Side-chain swaps in a nanobody against a PIN domain nuclease

The starting design is a 121-residue nanobody modelled against two helical stretches and the adjoining loops of its target, a PIN domain nuclease from an Actinomycetes toxin-antitoxin system. The structures are computed and each effect on binding is predicted from them, with nothing measured.

Target sequence: MPVLDASALLALTYREDGHDHVAAQLGDDAVVSAVNWSEMLQKISAHGGDADRIGDMLRAMGLRIEPLDAEDARRAARLYPHTREAVLSLGDRACLALAARLGRVAITADRAWKNVDGLALDDDVVRIDLIRG

Starting nanobody: QVQLQESGGGLVQPGGSLRLSCAASGFSISTYYSYWVRQAPEKGLEWVSVINGKSGKTYYADSVKGRFTVSRDNAKNTLYLQMNSLKPEDAAQYYCAKLIYDDENIMNFVRGQGTQVTVSS

A model of the two together, with the target as the first chain:
């Protein structure tokens, strides 16, 4: 059950390098944080794309959207000291918090996430899977 | 131009078997990923299985693992779902679906009209 960020979903949407790696993960009960979902839809709209249509297709492929609840928001806040130099956003940390809570790998195109691969957060470990490079 | 047509559904008793077929035209099933999904009455669409068109590697939802097998015949451009040990919970409209890219490299998810599987004693 992989956790995808916005960059991974955009790579799938626009056939960027690594898109077939993301496609392979959607068949394995894939999840996205609502924060990253919002970010993806915003970026599709900003590029003139049909965000609602793309979103509907991803959900039909089985992608599940998880809310950012207060406990995951707390986890995201606790990630800040460890992700500060990599300049990971709140959205990035929401994805990592979700992945850590679920005990699953976080899948991204952003190489900066390598800096937190193996990070312990409470009883969980952050694991990163880069779709390219 | 891209079309998918499911067949092979029907009525079966619990514990029985069915084999679904998905005939594809306008694209090759040996590229990208091909999916089986299902929808029961008053429920959302549920992912069932996927096959990597290039490698042939398969993945299954936990609810069907060990009972269902996805396969393909590249020469016939046809995807199959062998369903064994069927349960009442498996009753649904079954769809095959394909991720493709258009001429502008934007993804599209194409599926057929589906075929009904009914499991009753």

Numbering runs sequentially along each chain, without an antibody scheme. In the binder's CDR3 loop, Tyr101, Asn105 and Ile106 meet the target around Leu12 to Arg15, while Leu99, Asn108 and Phe109 face the target helix spanning Arg53 to Met61. Binder Met107 bridges the two areas. CDR1, CDR2 and the framework add contacts with target Ala23, Ala24, Gly27, Ala60 and Met61. This is the first baseline, and any design that improves on the baseline replaces it.

The swap L99F, in CDR3, is expected to give a weaker binder. Phenylalanine rests against target Met61 just as leucine does, but binder Met107 loses touch with target Ile54. The ring may disturb its neighbours while adding nothing, so Leu99 stays.

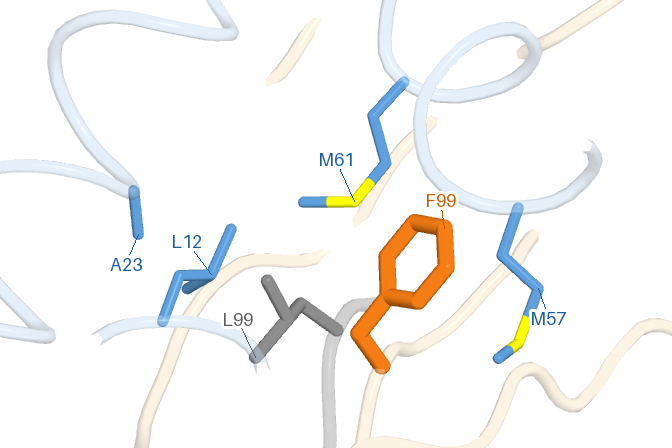
L99F, with the old side chain in gray, the new one in orange, and target Leu12, Ala23, Met57 and Met61 in blue. Throughout, dashed lines are the polar contacts of just the one model drawn; a bond that most other predictions lack is treated as absent in the text.

With I106Y, also in CDR3, predicted binding is about the same. Isoleucine touches target Tyr14, whereas tyrosine also reaches Thr13 and Ile54 and hydrogen bonds to the Asp50 backbone. Binder Met107 gains contacts too, while binder Leu45 leaves target Ala60. The wider reach brings no clear benefit, and the baseline stands.

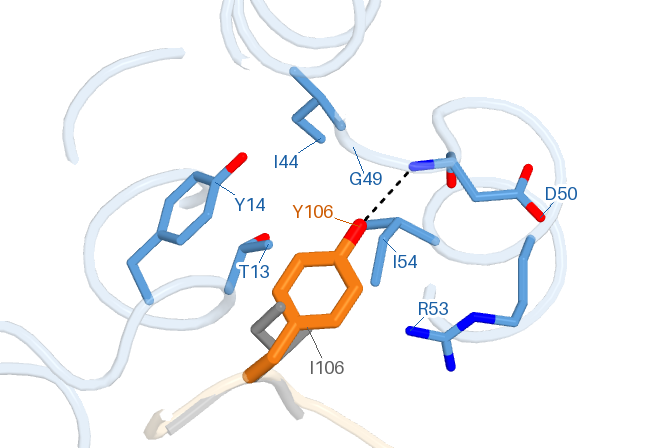
I106Y among target Thr13, Tyr14, Asp50 and Ile54.

The V50S design, altered in CDR2, is expected to be a far stronger binder. Valine presses on target Gly27, which serine only grazes. Binder Trp47 also comes off that glycine, while binder Tyr33 gains a hydrogen bond to the target's Ala24 backbone, and binder Val37 and Met107 reach target Ala60 and Met57, respectively. A small polar side chain probably suits this exposed loop backbone and lets the surrounding interface settle. V50S enters the baseline.

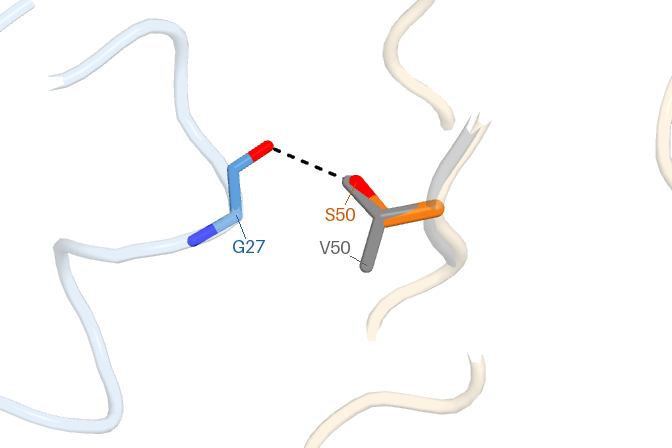
V50S beside target Gly27, with the old binder laid onto the new pose.

In CDR1, Y35W leaves expected binding essentially unchanged. Either ring lies against target Met61, although binder Phe109 now loses target Ala60. The site appears to tolerate the larger aromatic group without rewarding it, and Tyr35 is kept.

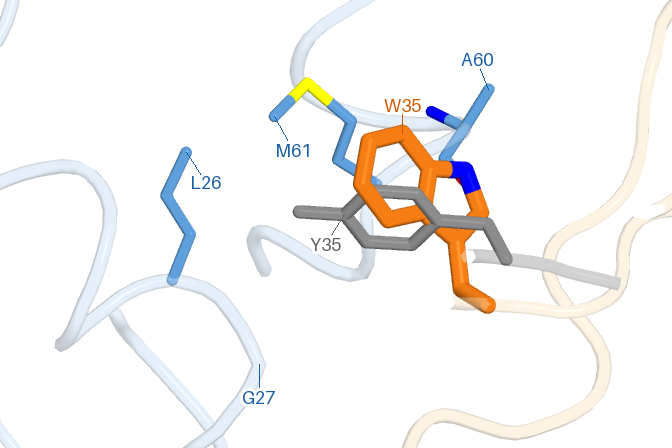
Y35W near target Leu26, Gly27, Ala60 and Met61.

A far weaker binder is expected from Y101Q in CDR3. Tyrosine lies against target Leu12, Arg15 and His19 and hydrogen bonds to the Leu12 backbone. With glutamine, the binder cannot be placed reliably, so its contacts are unknown. The tyrosine may be an anchor, and it stays.

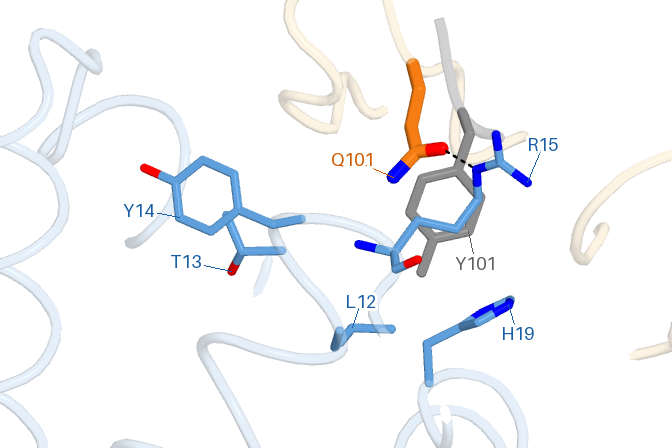
Y101Q with target Leu12, Thr13, Tyr14, Arg15 and His19.

The Y101E design is also expected to be a much weaker binder. Glutamate could in principle pair with target Arg15, but no dependable pose emerges. A complementary charge seems a poor substitute for the ring and its hydrogen bond, and the swap is dropped.

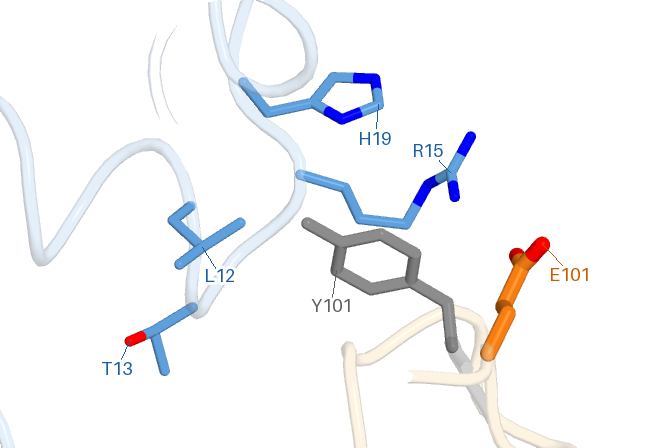
Y101E with target Leu12, Thr13, Arg15 and His19.

Y33A, in CDR1, makes little difference to predicted binding. Tyrosine covers target Ala23, Ala24 and Gly27 and bonds to the Ala24 backbone, whereas alanine has no consistent partner. New contacts from binder Leu99 to target Met57 and from binder Met107 to target Arg53 may compensate, though Met107 leaves target Met61. Tyr33 looks dispensable, but it remains in the baseline.

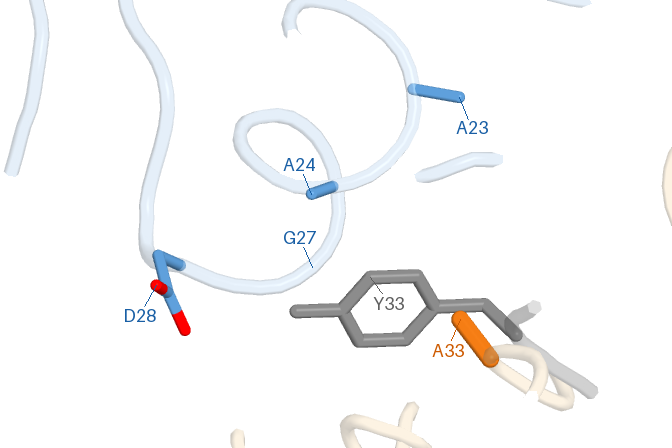
Y33A opposite target Ala23, Ala24, Gly27 and Asp28.

With Y101N, the nanobody is expected to be a far weaker binder. Its placement on the target becomes uncertain. Asparagine can form hydrogen bonds, but presumably cannot replace the broad face that tyrosine offers target Arg15 and His19. The baseline holds.

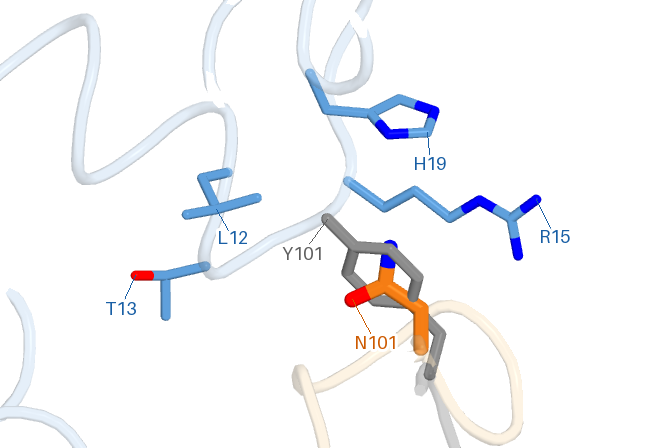
Y101N near target Leu12, Thr13, Arg15 and His19.

The CDR1 swap Y35L is expected to make a weaker binder. Tyrosine sits against target Met61, while leucine only brushes it and Ala60. Binder Tyr33 moves its hydrogen bond from target Ala24 to Gly27, and binder Val37 loses target Ala60. Leucine probably underfills the site and is not kept.

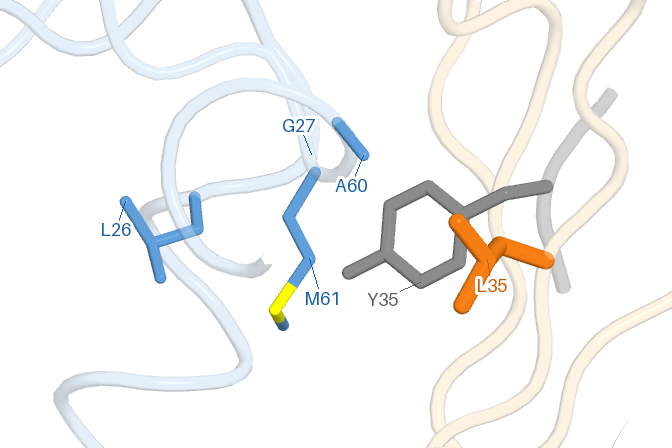
Y35L beside target Leu26, Gly27, Ala60 and Met61.

M107L, in CDR3, is expected to yield a stronger binder. Leucine keeps methionine's contacts with target Leu12, Thr13 and Met57, including the backbone-to-backbone hydrogen bond with Thr13. It gives up target Ile54, Leu58 and Met61, but its backbone now bonds to target Arg53. Other contacts shift, with binder Leu99 reaching target Met57 and binder Tyr35 reaching target Gly27. A compact, less flexible hydrophobic group may seat better between the helices. The baseline becomes V50S/M107L.

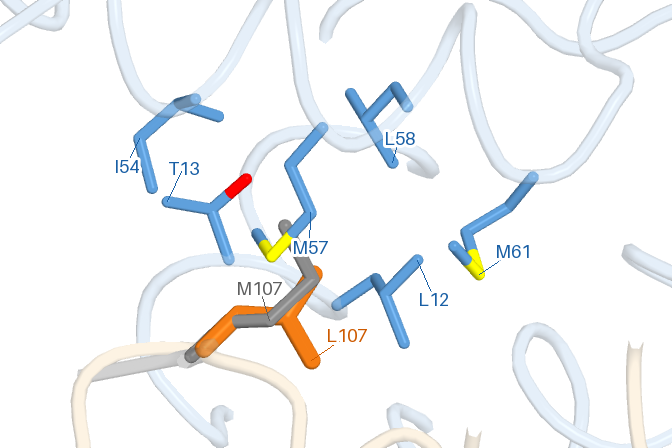
M107L among target Leu12, Thr13, Ile54, Met57, Leu58 and Met61.

For S50R in CDR2, the expectation is a far weaker binder. Serine touches target Gly27, and arginine adds hydrogen bonds to the backbone of target Ala24, Leu26 and Gly27. However, binder Tyr32, Tyr33 and Tyr35 lose their respective contacts with target Ala24, Asp28 and Gly27. As with valine, bulk here seems to hinder the neighbours. Ser50 is retained.

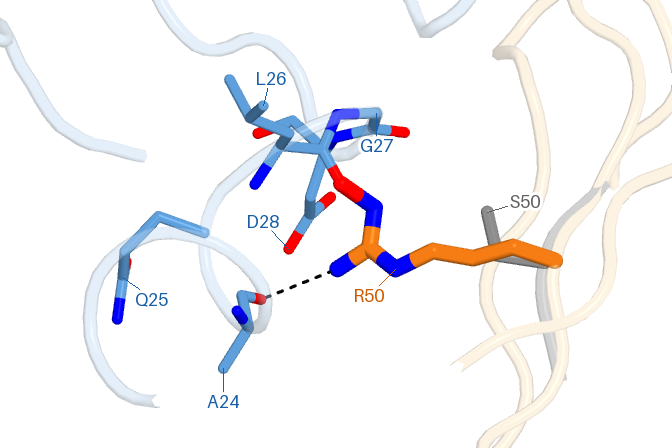
S50R along target Ala24 to Asp28, with the old binder overlaid on the new pose.

The Y59T design is expected to be a stronger binder. In CDR2, tyrosine lies along target Gly27, Asp28 and Asp29 and hydrogen bonds to Asp28. Threonine still touches both aspartates but bonds to the Gly27 backbone, and binder Lys57 gains a salt bridge with target Asp28. The shorter side chain plausibly frees that acid for the lysine. The baseline is now V50S/Y59T/M107L.

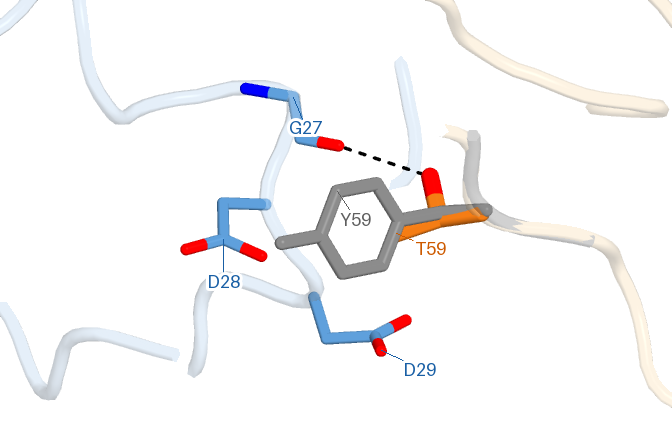
Y59T next to target Gly27, Asp28 and Asp29.

A weaker binder is expected from L99E in CDR3. Leucine touches target Met57 and Met61, while glutamate keeps only Met61. Despite some gains elsewhere, binder Tyr32 also loses target Asp20, Ala23 and Ala24. Placing a charge against nonpolar methionines is probably costly, so leucine stays.

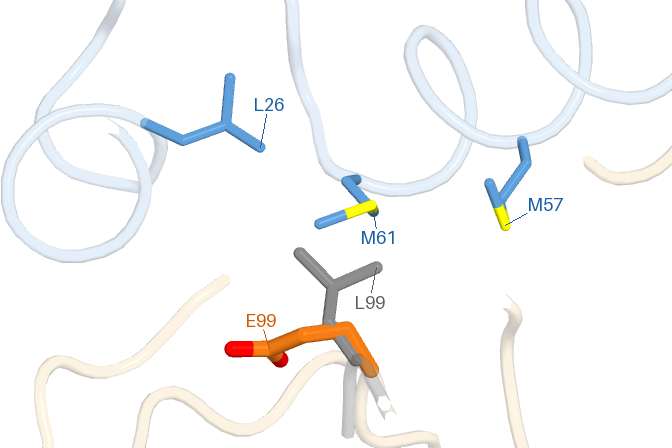
L99E with target Leu26, Met57 and Met61.

N52I, in CDR2, is expected to produce a much weaker binder. Asparagine only skims target Ala24, whereas isoleucine leans on target Gly27 and Asp28, and binder Tyr32 parts from target Asp20, Ala23 and Ala24. A branched nonpolar group may fit poorly against this acidic loop. The swap is set aside.

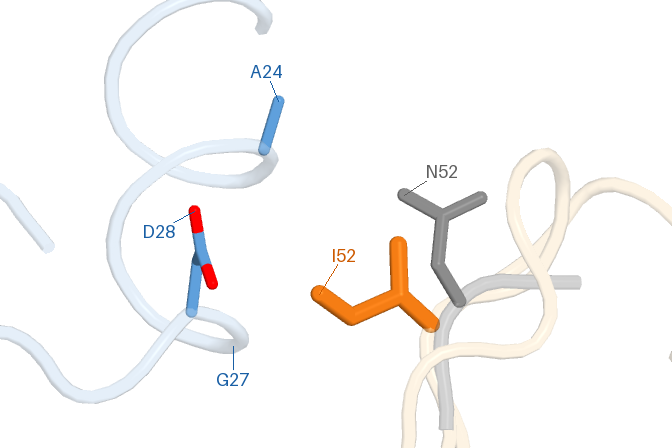
N52I near target Ala24, Gly27 and Asp28.

The CDR3 swap Y101L is expected to give a far weaker binder. Tyrosine's packing and its hydrogen bonds to target Leu12 and, in this baseline, His19 give way to a bond from leucine's backbone to target Arg15. Binder Asp102 and Asp103 engage that arginine while binder Asn105 loses its bond to it. Hydrophobicity alone appears insufficient, and Tyr101 remains.

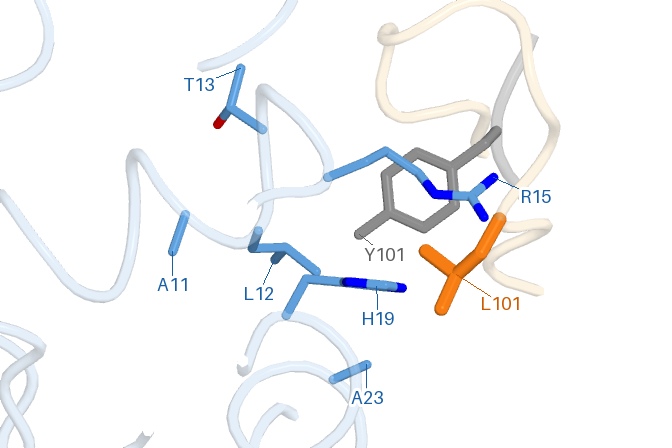
Y101L among target Ala11, Leu12, Thr13, Arg15 and His19.

With Y35F in CDR1, the design is expected to be a weaker binder. Phenylalanine keeps target Met61 but trades Gly27 for Ala60. Binder Tyr33 and Val37 gain contacts, while binder Tyr32 leaves target Asp20, Ala23 and Ala24. Since tryptophan is tolerated and leucine is not, a large ring bearing a polar group may help position CDR1, though no hydrogen bond to the target accounts for this. Tyrosine is kept.

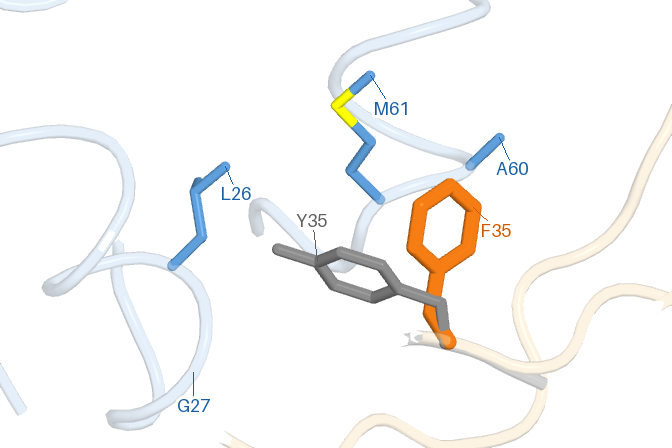
Y35F with target Leu26, Gly27, Ala60 and Met61.

The best design overall is V50S/Y59T/M107L. It is expected to be a far stronger binder than the start, and its interface is predicted with confidence.

Final nanobody: QVQLQESGGGLVQPGGSLRLSCAASGFSISTYYSYWVRQAPEKGLEWVSSINGKSGKTTYADSVKGRFTVSRDNAKNTLYLQMNSLKPEDAAQYYCAKLIYDDENILNFVRGQGTQVTVSS

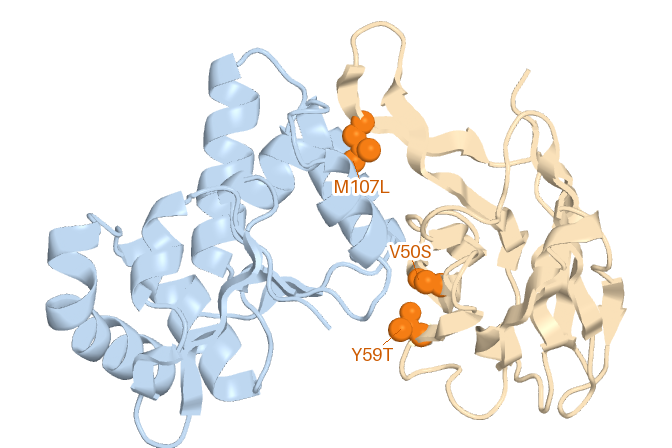
The final complex, with the target in pale blue, the binder in pale orange and side chains that differ from the start as orange spheres.

Against this target, the predictions favor an interface built around the binder's CDR3. Tyr101 supplies a ring and hydrogen bonds where target Leu12, Arg15 and His19 meet, and amide, acidic or aliphatic replacements all fare far worse. Leucine at binder position 107 bridges the helices, and leucine at 99 suits target Met57 and Met61 better than a ring or an acid. Binder position 35, also facing Met61, does best with tyrosine or tryptophan, while 33 and 106 tolerate the swaps tried.

Along the target's Gly27 to Asp29 loop, the predictions favor small polar binder residues: Ser50, Asn52 and Thr59, with Lys57 free to pair with target Asp28. They argue against bulk at binder position 50 and a branched hydrophobe at 52, even when those side chains make new contacts of their own.